# Shaping a minibinder for Coenzyme PQQ synthesis D

The target is Coenzyme PQQ synthesis D, from Actinomycetes: MTASAVPDTVPSIRTQARFRRMRGTTMVGVGPAALELSDTAVVILGHVDGRRSVARIGELVAQEFGIDADEATADVLDLVRDLAGSGVLALEAPEGP

The starting design is a helical minibinder of 89 residues: SKKEEVLKKLEELVQAGAGGLETLSALGDIIDIVQAEENPEEIKKKLEEFKKNYKKEMEARKNSPEAEEYAESLKIIEEIIDELLKMLN

The site centers on a target strand running from Arg18 to Arg21, where Phe19 sits among three arginines, with Thr26 and Val42 nearby. Binder helix 2 lies across this strand, and helix 4 reaches Arg21. Helix 1 meets a neighboring patch formed by target Ser12, Ile13 and the loop residues Thr15 and Gly50.

Every structure and outcome we will meet is a model's prediction, untested by experiment. Each variant is made from, and compared with, the best design so far, which I call the incumbent.

## Helices 1 and 2 along the target's strands

We begin on helix 1, changing glutamate 11 to tryptophan. The glutamate rests against target Thr15. This substitution is predicted to weaken binding greatly, and the starting design stays. The variant has no reliable placement on the target, so we can only infer that the large indole fits poorly beside this loop.

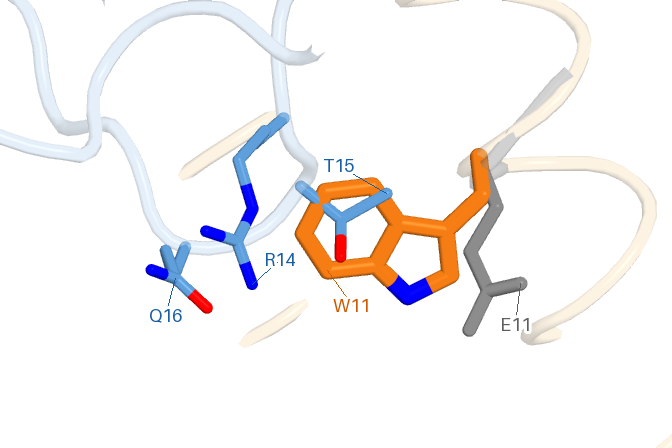
Glutamate 11 to tryptophan, laid onto the earlier pose near target Arg14, Thr15 and Gln16, with the old side chain gray, the new one orange and target residues blue. These views use one predicted model apiece and draw its polar contacts as dashes; a bond that most other predictions lack is treated as absent in the text.

Next come valine 14 to serine and serine 25 to aspartate. Val14 touches target Ile13 and Thr15, while Ser25, on helix 2, lies against target Phe19 and hydrogen-bonds to its backbone. The pair is strongly disfavored by the calculation, and no dependable complex emerges. Losing a nonpolar contact or partly burying a charge could each be responsible.

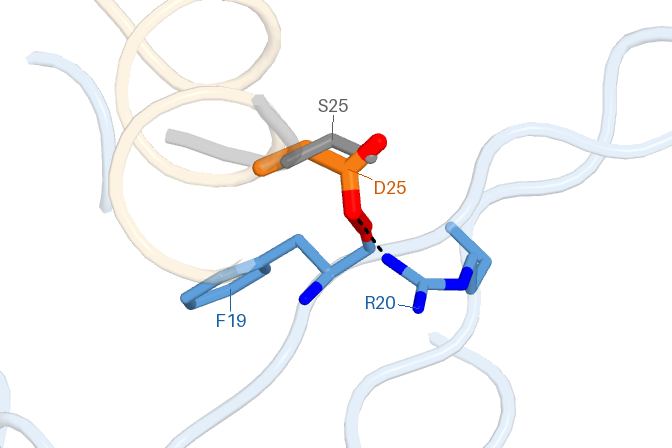
Serine 25 to aspartate, beside target Phe19 and Arg20.

Now take valine 14 to leucine with aspartate 29 to asparagine. The valine sits against target Ile13 and Thr15, and the aspartate only grazes target Arg20. This variant comes out far behind in the prediction, with its position on the target uncertain. Leucine may be the wrong shape, or the lost negative charge may matter near the arginines.

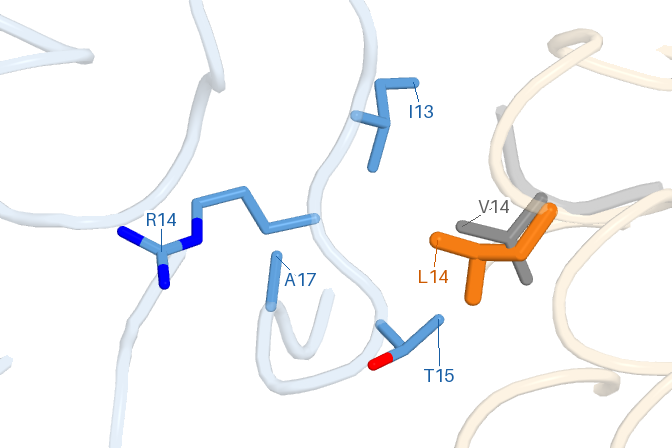
Valine 14 to leucine, among target Ile13, Arg14, Thr15 and Ala17.

Consider serine 25 to glutamine alone, replacing the side chain that bonds to the backbone of target Phe19. Predicted binding is essentially unchanged, so the starting design remains. The longer glutamine lies along target Phe19 and Arg20 and hydrogen-bonds to the backbone of Arg21. It seems to trade one backbone bond for another of similar worth.

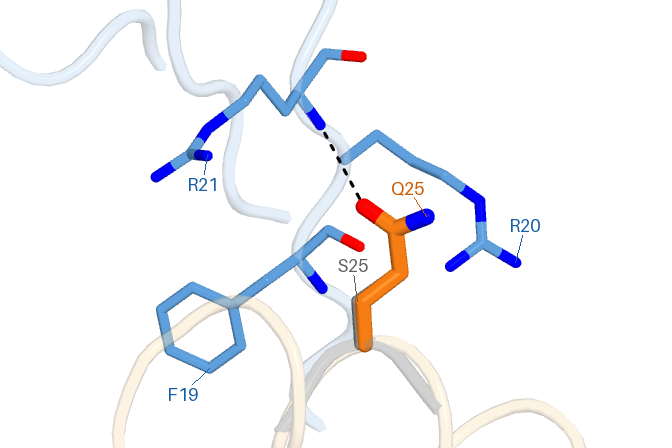
Serine 25 to glutamine, with target Phe19, Arg20 and Arg21.

The next variant combines serine 25 to glutamine with glutamine 15 to alanine. Ser25 meets target Phe19 as before, while Gln15 leans on target Ser12 and shares a backbone-to-backbone hydrogen bond with Gly50. The pair is predicted to bind better and becomes the incumbent.

Ala15 keeps the backbone bond, and Gln25 repeats the contacts we just saw. Binder Leu21 now reaches target Arg21, and binder Ile31 meets target Thr15 as Glu11 withdraws from it. Since Gln25 alone makes little difference, alanine appears to tip the balance, perhaps by letting the helices settle more comfortably.

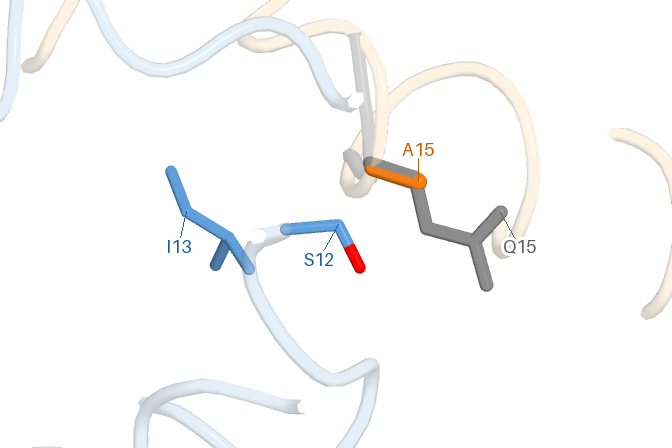
Glutamine 15 to alanine, next to target Ser12 and Ile13.

From there we try alanine 15 to isoleucine and glutamine 25 to phenylalanine. The old residues bond to the target backbone at Gly50 and Arg21, respectively. The variant is predicted to bind much worse and has no trustworthy pose. Phenylalanine cannot make glutamine's side-chain hydrogen bond, and branched isoleucine may crowd the approach to Gly50.

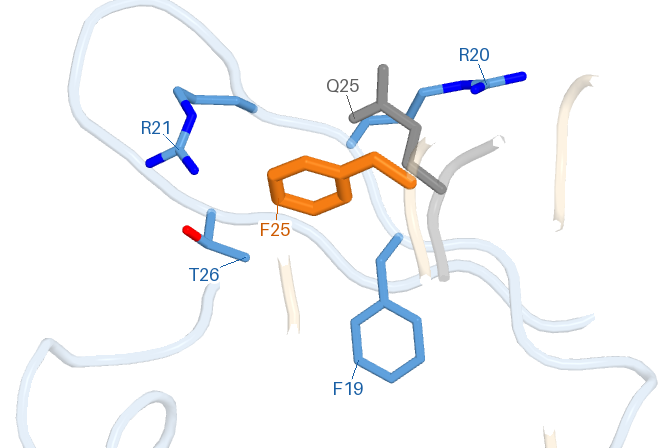
Glutamine 25 to phenylalanine, near target Phe19, Arg20, Arg21 and Thr26.

What about alanine 15 to leucine by itself? The alanine's contact is its backbone bond to target Gly50. The calculation strongly disfavors this substitution and cannot place the binder with confidence. Here the loss belongs to position 15. Where two backbones come close enough to bond, there is probably little room for a bulky, branched side chain.

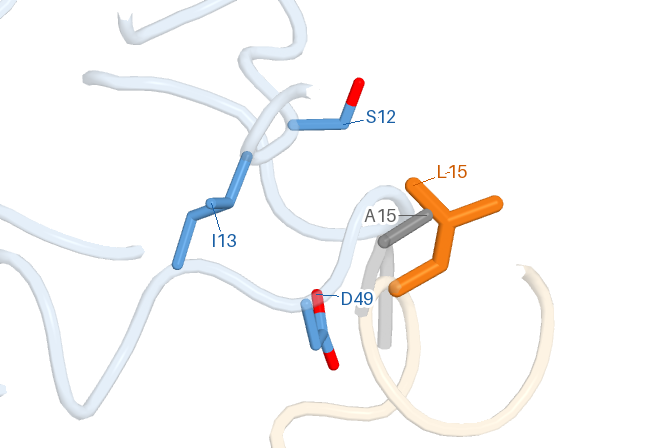
Alanine 15 to leucine, beside target Ser12, Ile13 and Asp49.

## Around target Phe19 and its flanking arginines

We turn to leucine 21 to arginine with glutamate 69 to arginine. Binder Leu21 touches target Phe19, Arg21 and Val42, and Glu69, on helix 4, forms a salt bridge with that same arginine. Predicted binding weakens sharply, leaving no well-defined complex. Both substitutions bring positive charge toward an already positive strand, so repulsion is a plausible cause.

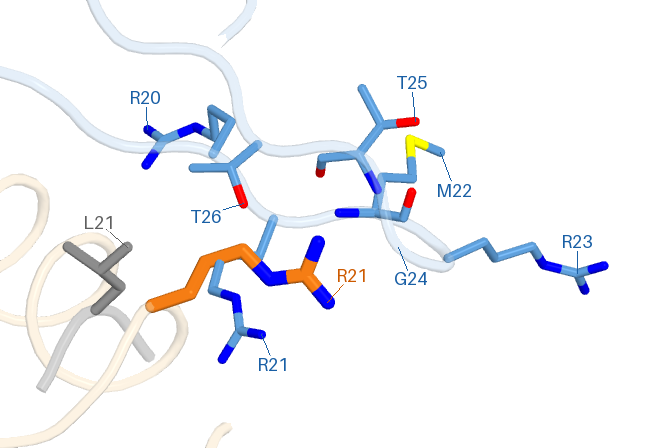
Leucine 21 to arginine, laid onto the earlier pose beside the target stretch from Arg20 to Thr26.

Another variant pairs valine 14 to tyrosine with aspartate 29 to glutamine. In the incumbent, Val14 contacts target Ile13, and Asp29 makes a salt bridge with target Arg20. The pair falls far behind in the prediction. Tyrosine spreads over target Ile13, Arg14 and Thr15 and bonds to the backbone of Ala17, but Gln29 finds no lasting partner. The lost salt bridge may outweigh those additions, or the ring itself may fit awkwardly.

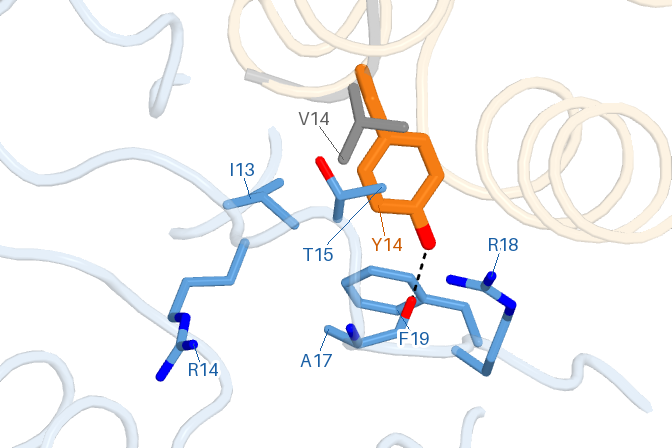
Valine 14 to tyrosine, with target Ile13, Arg14, Thr15, Ala17, Arg18 and Phe19.

Now we change only leucine 21 to phenylalanine, where the leucine meets target Phe19, Arg21 and Val42. This is predicted to strengthen binding, and we carry it forward. The ring keeps those neighbors and adds target Thr26, Leu45 and Gly46. A broad, flat side chain seems to fill the space between the target's strands and helix more completely.

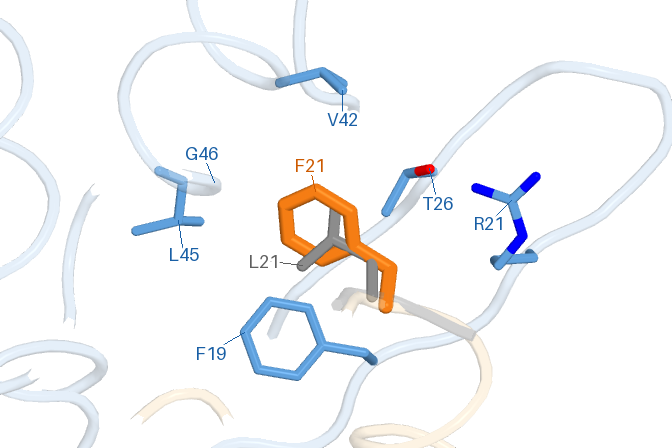
Leucine 21 to phenylalanine, among target Phe19, Arg21, Thr26, Val42, Leu45 and Gly46.

Next are phenylalanine 21 to alanine and glutamate 22 to valine. The ring covers the patch just described, and Glu22 forms a salt bridge with target Arg21. The variant comes out about level in the prediction, so the incumbent stays. Ala21 merely brushes target Phe19, Arg21 and Thr26, while Val22 rests against Arg21. The contacts do not explain why losing so much costs so little, although valine may compensate.

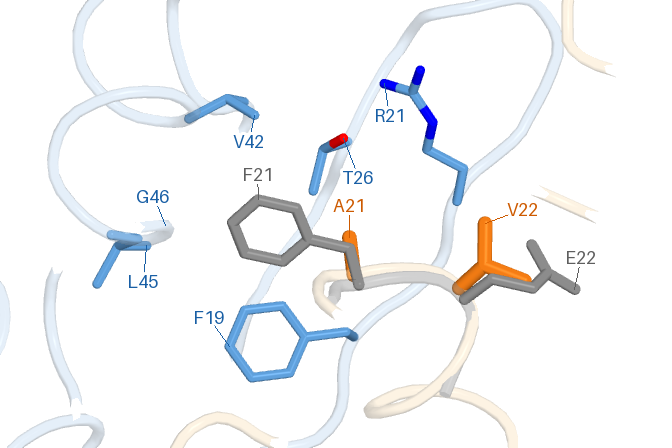
Phenylalanine 21 to alanine and glutamate 22 to valine, with target Phe19, Arg21, Thr26, Val42, Leu45 and Gly46.

Then we have glutamate 22 to leucine with glutamate 69 to aspartate. Both glutamates pair with target Arg21. This variant is predicted to bind far worse, and its placement is unreliable. Leucine removes one charge and aspartate shortens the reach of the other, which may leave the arginine without a good partner.

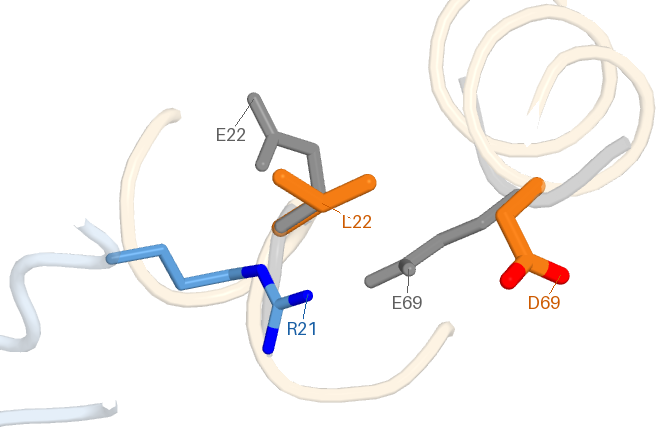
Glutamate 69 to aspartate and glutamate 22 to leucine, laid onto the earlier pose around target Arg21.

## Helix 1 and the target loops at Thr15 and Gly50

Back on helix 1, we change glutamate 11 to serine and alanine 16 to arginine. Glu11 now hardly reaches target Thr15, and Ala16 only skims target Val48 and Asp49. The pair is favored by the calculation and becomes the incumbent.

Ser11 sits against Thr15 and hydrogen-bonds to it. Arg16 bonds to the backbone of Asp49 and lies against target Arg51, despite their like charges. The new bonds and packing plausibly outweigh that repulsion, but we cannot divide the credit between the substitutions.

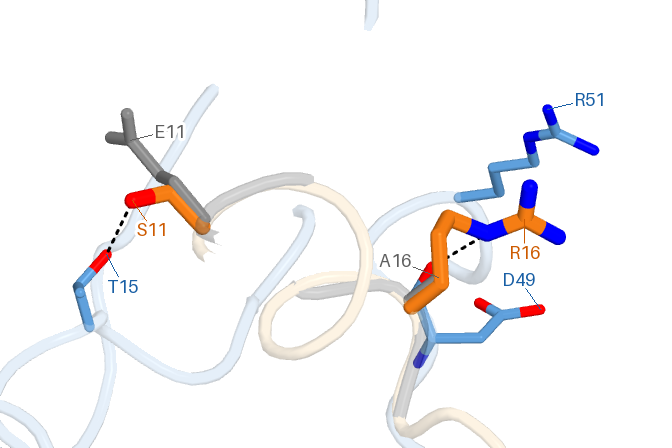
Alanine 16 to arginine and glutamate 11 to serine, with target Thr15, Asp49 and Arg51.

Now try arginine 16 to valine with glutamate 69 to arginine. Arg16 engages target Asp49 and Arg51, and Glu69 pairs with target Arg21. The prediction puts this variant far behind, with no convincing pose. Valine cannot supply arginine's hydrogen bond, and the charge reversal at 69 probably turns attraction into repulsion.

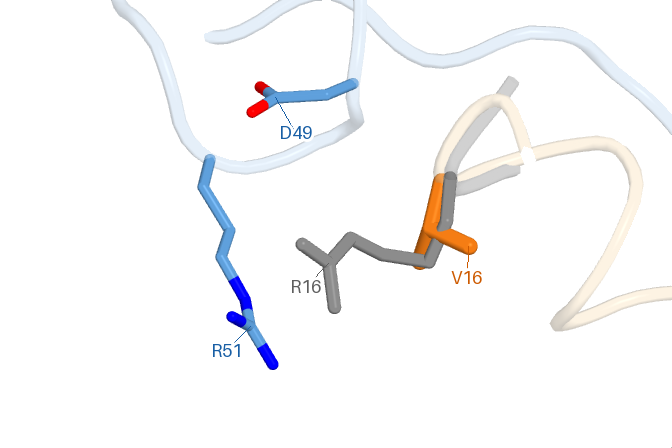
Arginine 16 to valine, laid onto the earlier pose near target Asp49 and Arg51.

Alanine 15 to leucine comes up again, now with binder Ser11, Arg16 and Phe21 in place. The alanine still bonds through its backbone to target Gly50. The substitution is predicted to weaken binding severely, and no reliable complex forms. The intervening changes apparently make no more room for leucine.

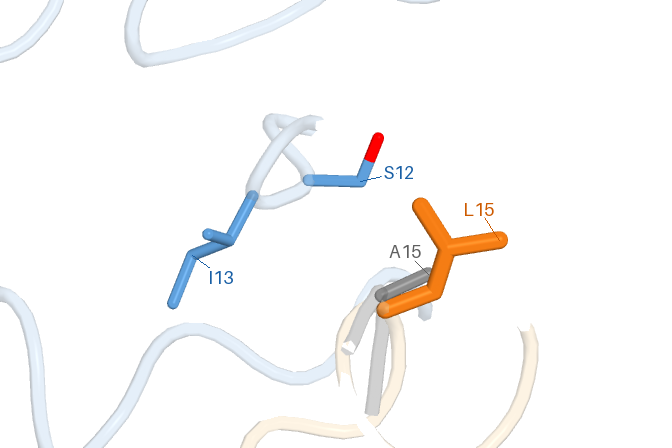
Alanine 15 to leucine, next to target Ser12 and Ile13.

## Across the arginine-rich strand and the Gly50 loop

On helix 2, we take glycine 28 to serine and aspartate 29 to glutamine. Gly28 lightly touches target Arg18, and Asp29 pairs with target Arg20. The calculation heavily disfavors the combination.

Ser28 meets Arg18 and bonds to the backbone of target Phe19, and binder Gln35 gains a hydrogen bond to Arg18. However, Gln29 holds no stable contact, binder Ser11 loses its bond to Thr15, and binder Glu69 loses its salt bridge. The binder may shift enough that local gains cost it contacts elsewhere.

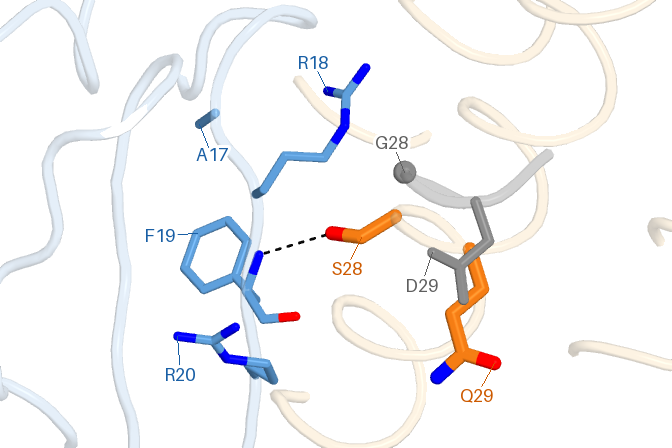
Glycine 28 to serine and aspartate 29 to glutamine, along target Ala17, Arg18, Phe19 and Arg20.

Consider alanine 15 to isoleucine with arginine 16 to valine. The old residues bond to the target backbone at Gly50 and Asp49. The variant is predicted to bind much worse. Both bonds disappear, with Ile15 only grazing target Ser12, Ile13, Asp49 and Gly50, and Val16 brushing Val48 and Asp49. Adjacent beta-branched residues suit a helix poorly and may also hold it away from the loop.

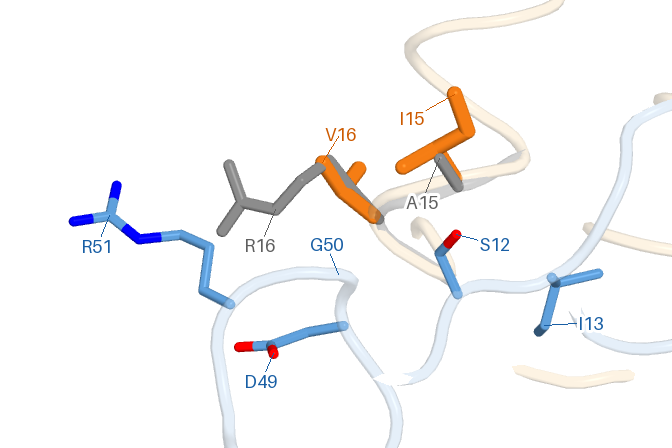
Alanine 15 to isoleucine and arginine 16 to valine, with target Ser12, Ile13, Asp49, Gly50 and Arg51.

Next come glutamate 22 to tyrosine and glutamine 25 to tyrosine. Glu22 pairs with target Arg21, while Gln25 bonds to that residue's backbone and lies along Phe19 and Arg20. This variant comes out behind in the prediction.

Tyr22 rests on Arg21, and Tyr25 covers target Phe19 through Arg21 and bonds to Thr26. Binder Glu66 replaces Glu69 as a partner for Arg21, and binder Phe21 loses touch with target Arg21 and Gly46. The new rings seem to displace more useful interactions than they supply.

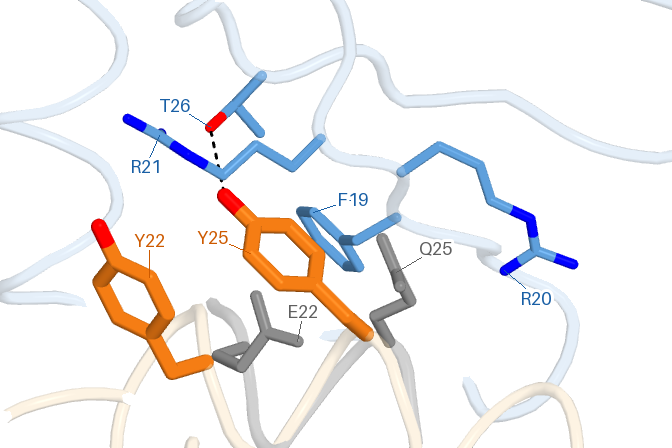
Glutamine 25 to tyrosine and glutamate 22 to tyrosine, near target Phe19, Arg20, Arg21 and Thr26.

We also try arginine 16 to glutamine with phenylalanine 21 to leucine. Arg16 contacts target Asp49 and Arg51, and Phe21 spans the patch from target Phe19 across to Leu45 and Gly46. The pair is predicted to weaken binding, so the incumbent stands. Gln16 scarcely reaches target Val48 and Asp49, and Leu21 keeps only Phe19 and Val42. Thinner contact at either position could account for the loss.

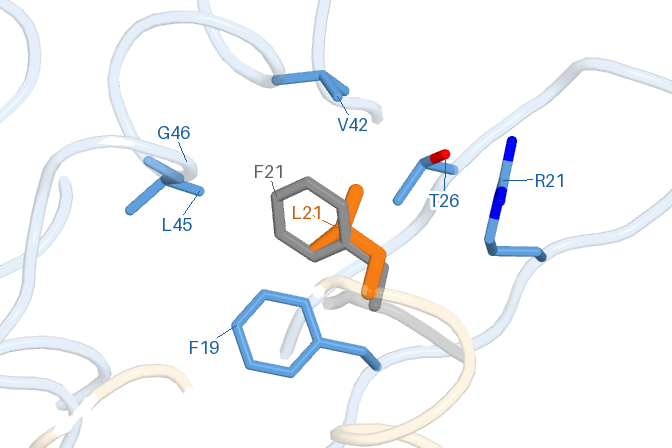
Phenylalanine 21 to leucine, among target Phe19, Arg21, Thr26, Val42, Leu45 and Gly46.

## The interface as a whole

The best design overall is this one: SKKEEVLKKLSELVARGAGGFETLQALGDIIDIVQAEENPEEIKKKLEEFKKNYKKEMEARKNSPEAEEYAESLKIIEEIIDELLKMLN

It carries glutamate 11 to serine, glutamine 15 to alanine, alanine 16 to arginine, leucine 21 to phenylalanine and serine 25 to glutamine. It is predicted to bind far better than the start, and its interface is modelled with confidence.

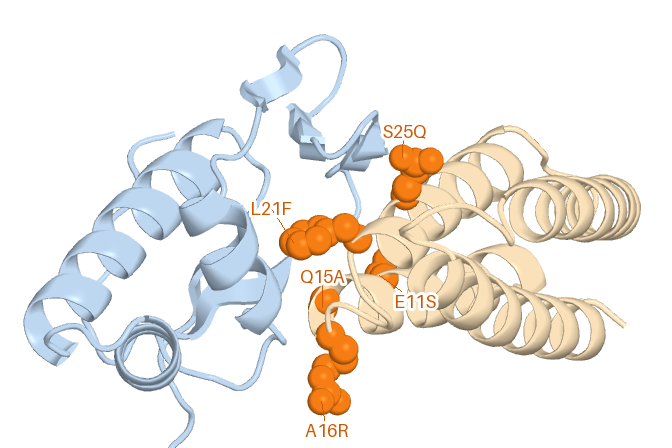
The final complex, with the target pale blue, the binder pale orange and the side chains that differ from the start as orange spheres.

So what does this target want? The predictions favor acidic binder residues facing its arginines: Asp32 at Arg18, Asp29 at Arg20, and Glu22 and Glu69 at Arg21. Every variant that alters Asp29 or Glu69 falls far behind, though each also carries a second substitution. Glu22 appears more negotiable.

For nonpolar contact, they favor binder Val14 and Leu24 against target Ile13, with Leu24 and Phe21 against target Phe19. Phenylalanine beats leucine at 21, yet alanine paired with Val22 does about as well, so the ring is not indispensable. Beside it, binder Gln25 provides a hydrogen bond to the strand's backbone.

On helix 1, the predictions favor a small alanine at 15 for the approach to target Gly50, together with the hydrogen-bonding pair Ser11 and Arg16. They argue against tryptophan at 11 and bulky branched residues at 15. Less certainly, because the substitutions come in pairs, they also argue against replacing Val14, putting an aromatic ring or aspartate at 25, and pointing positive charge at target Arg21.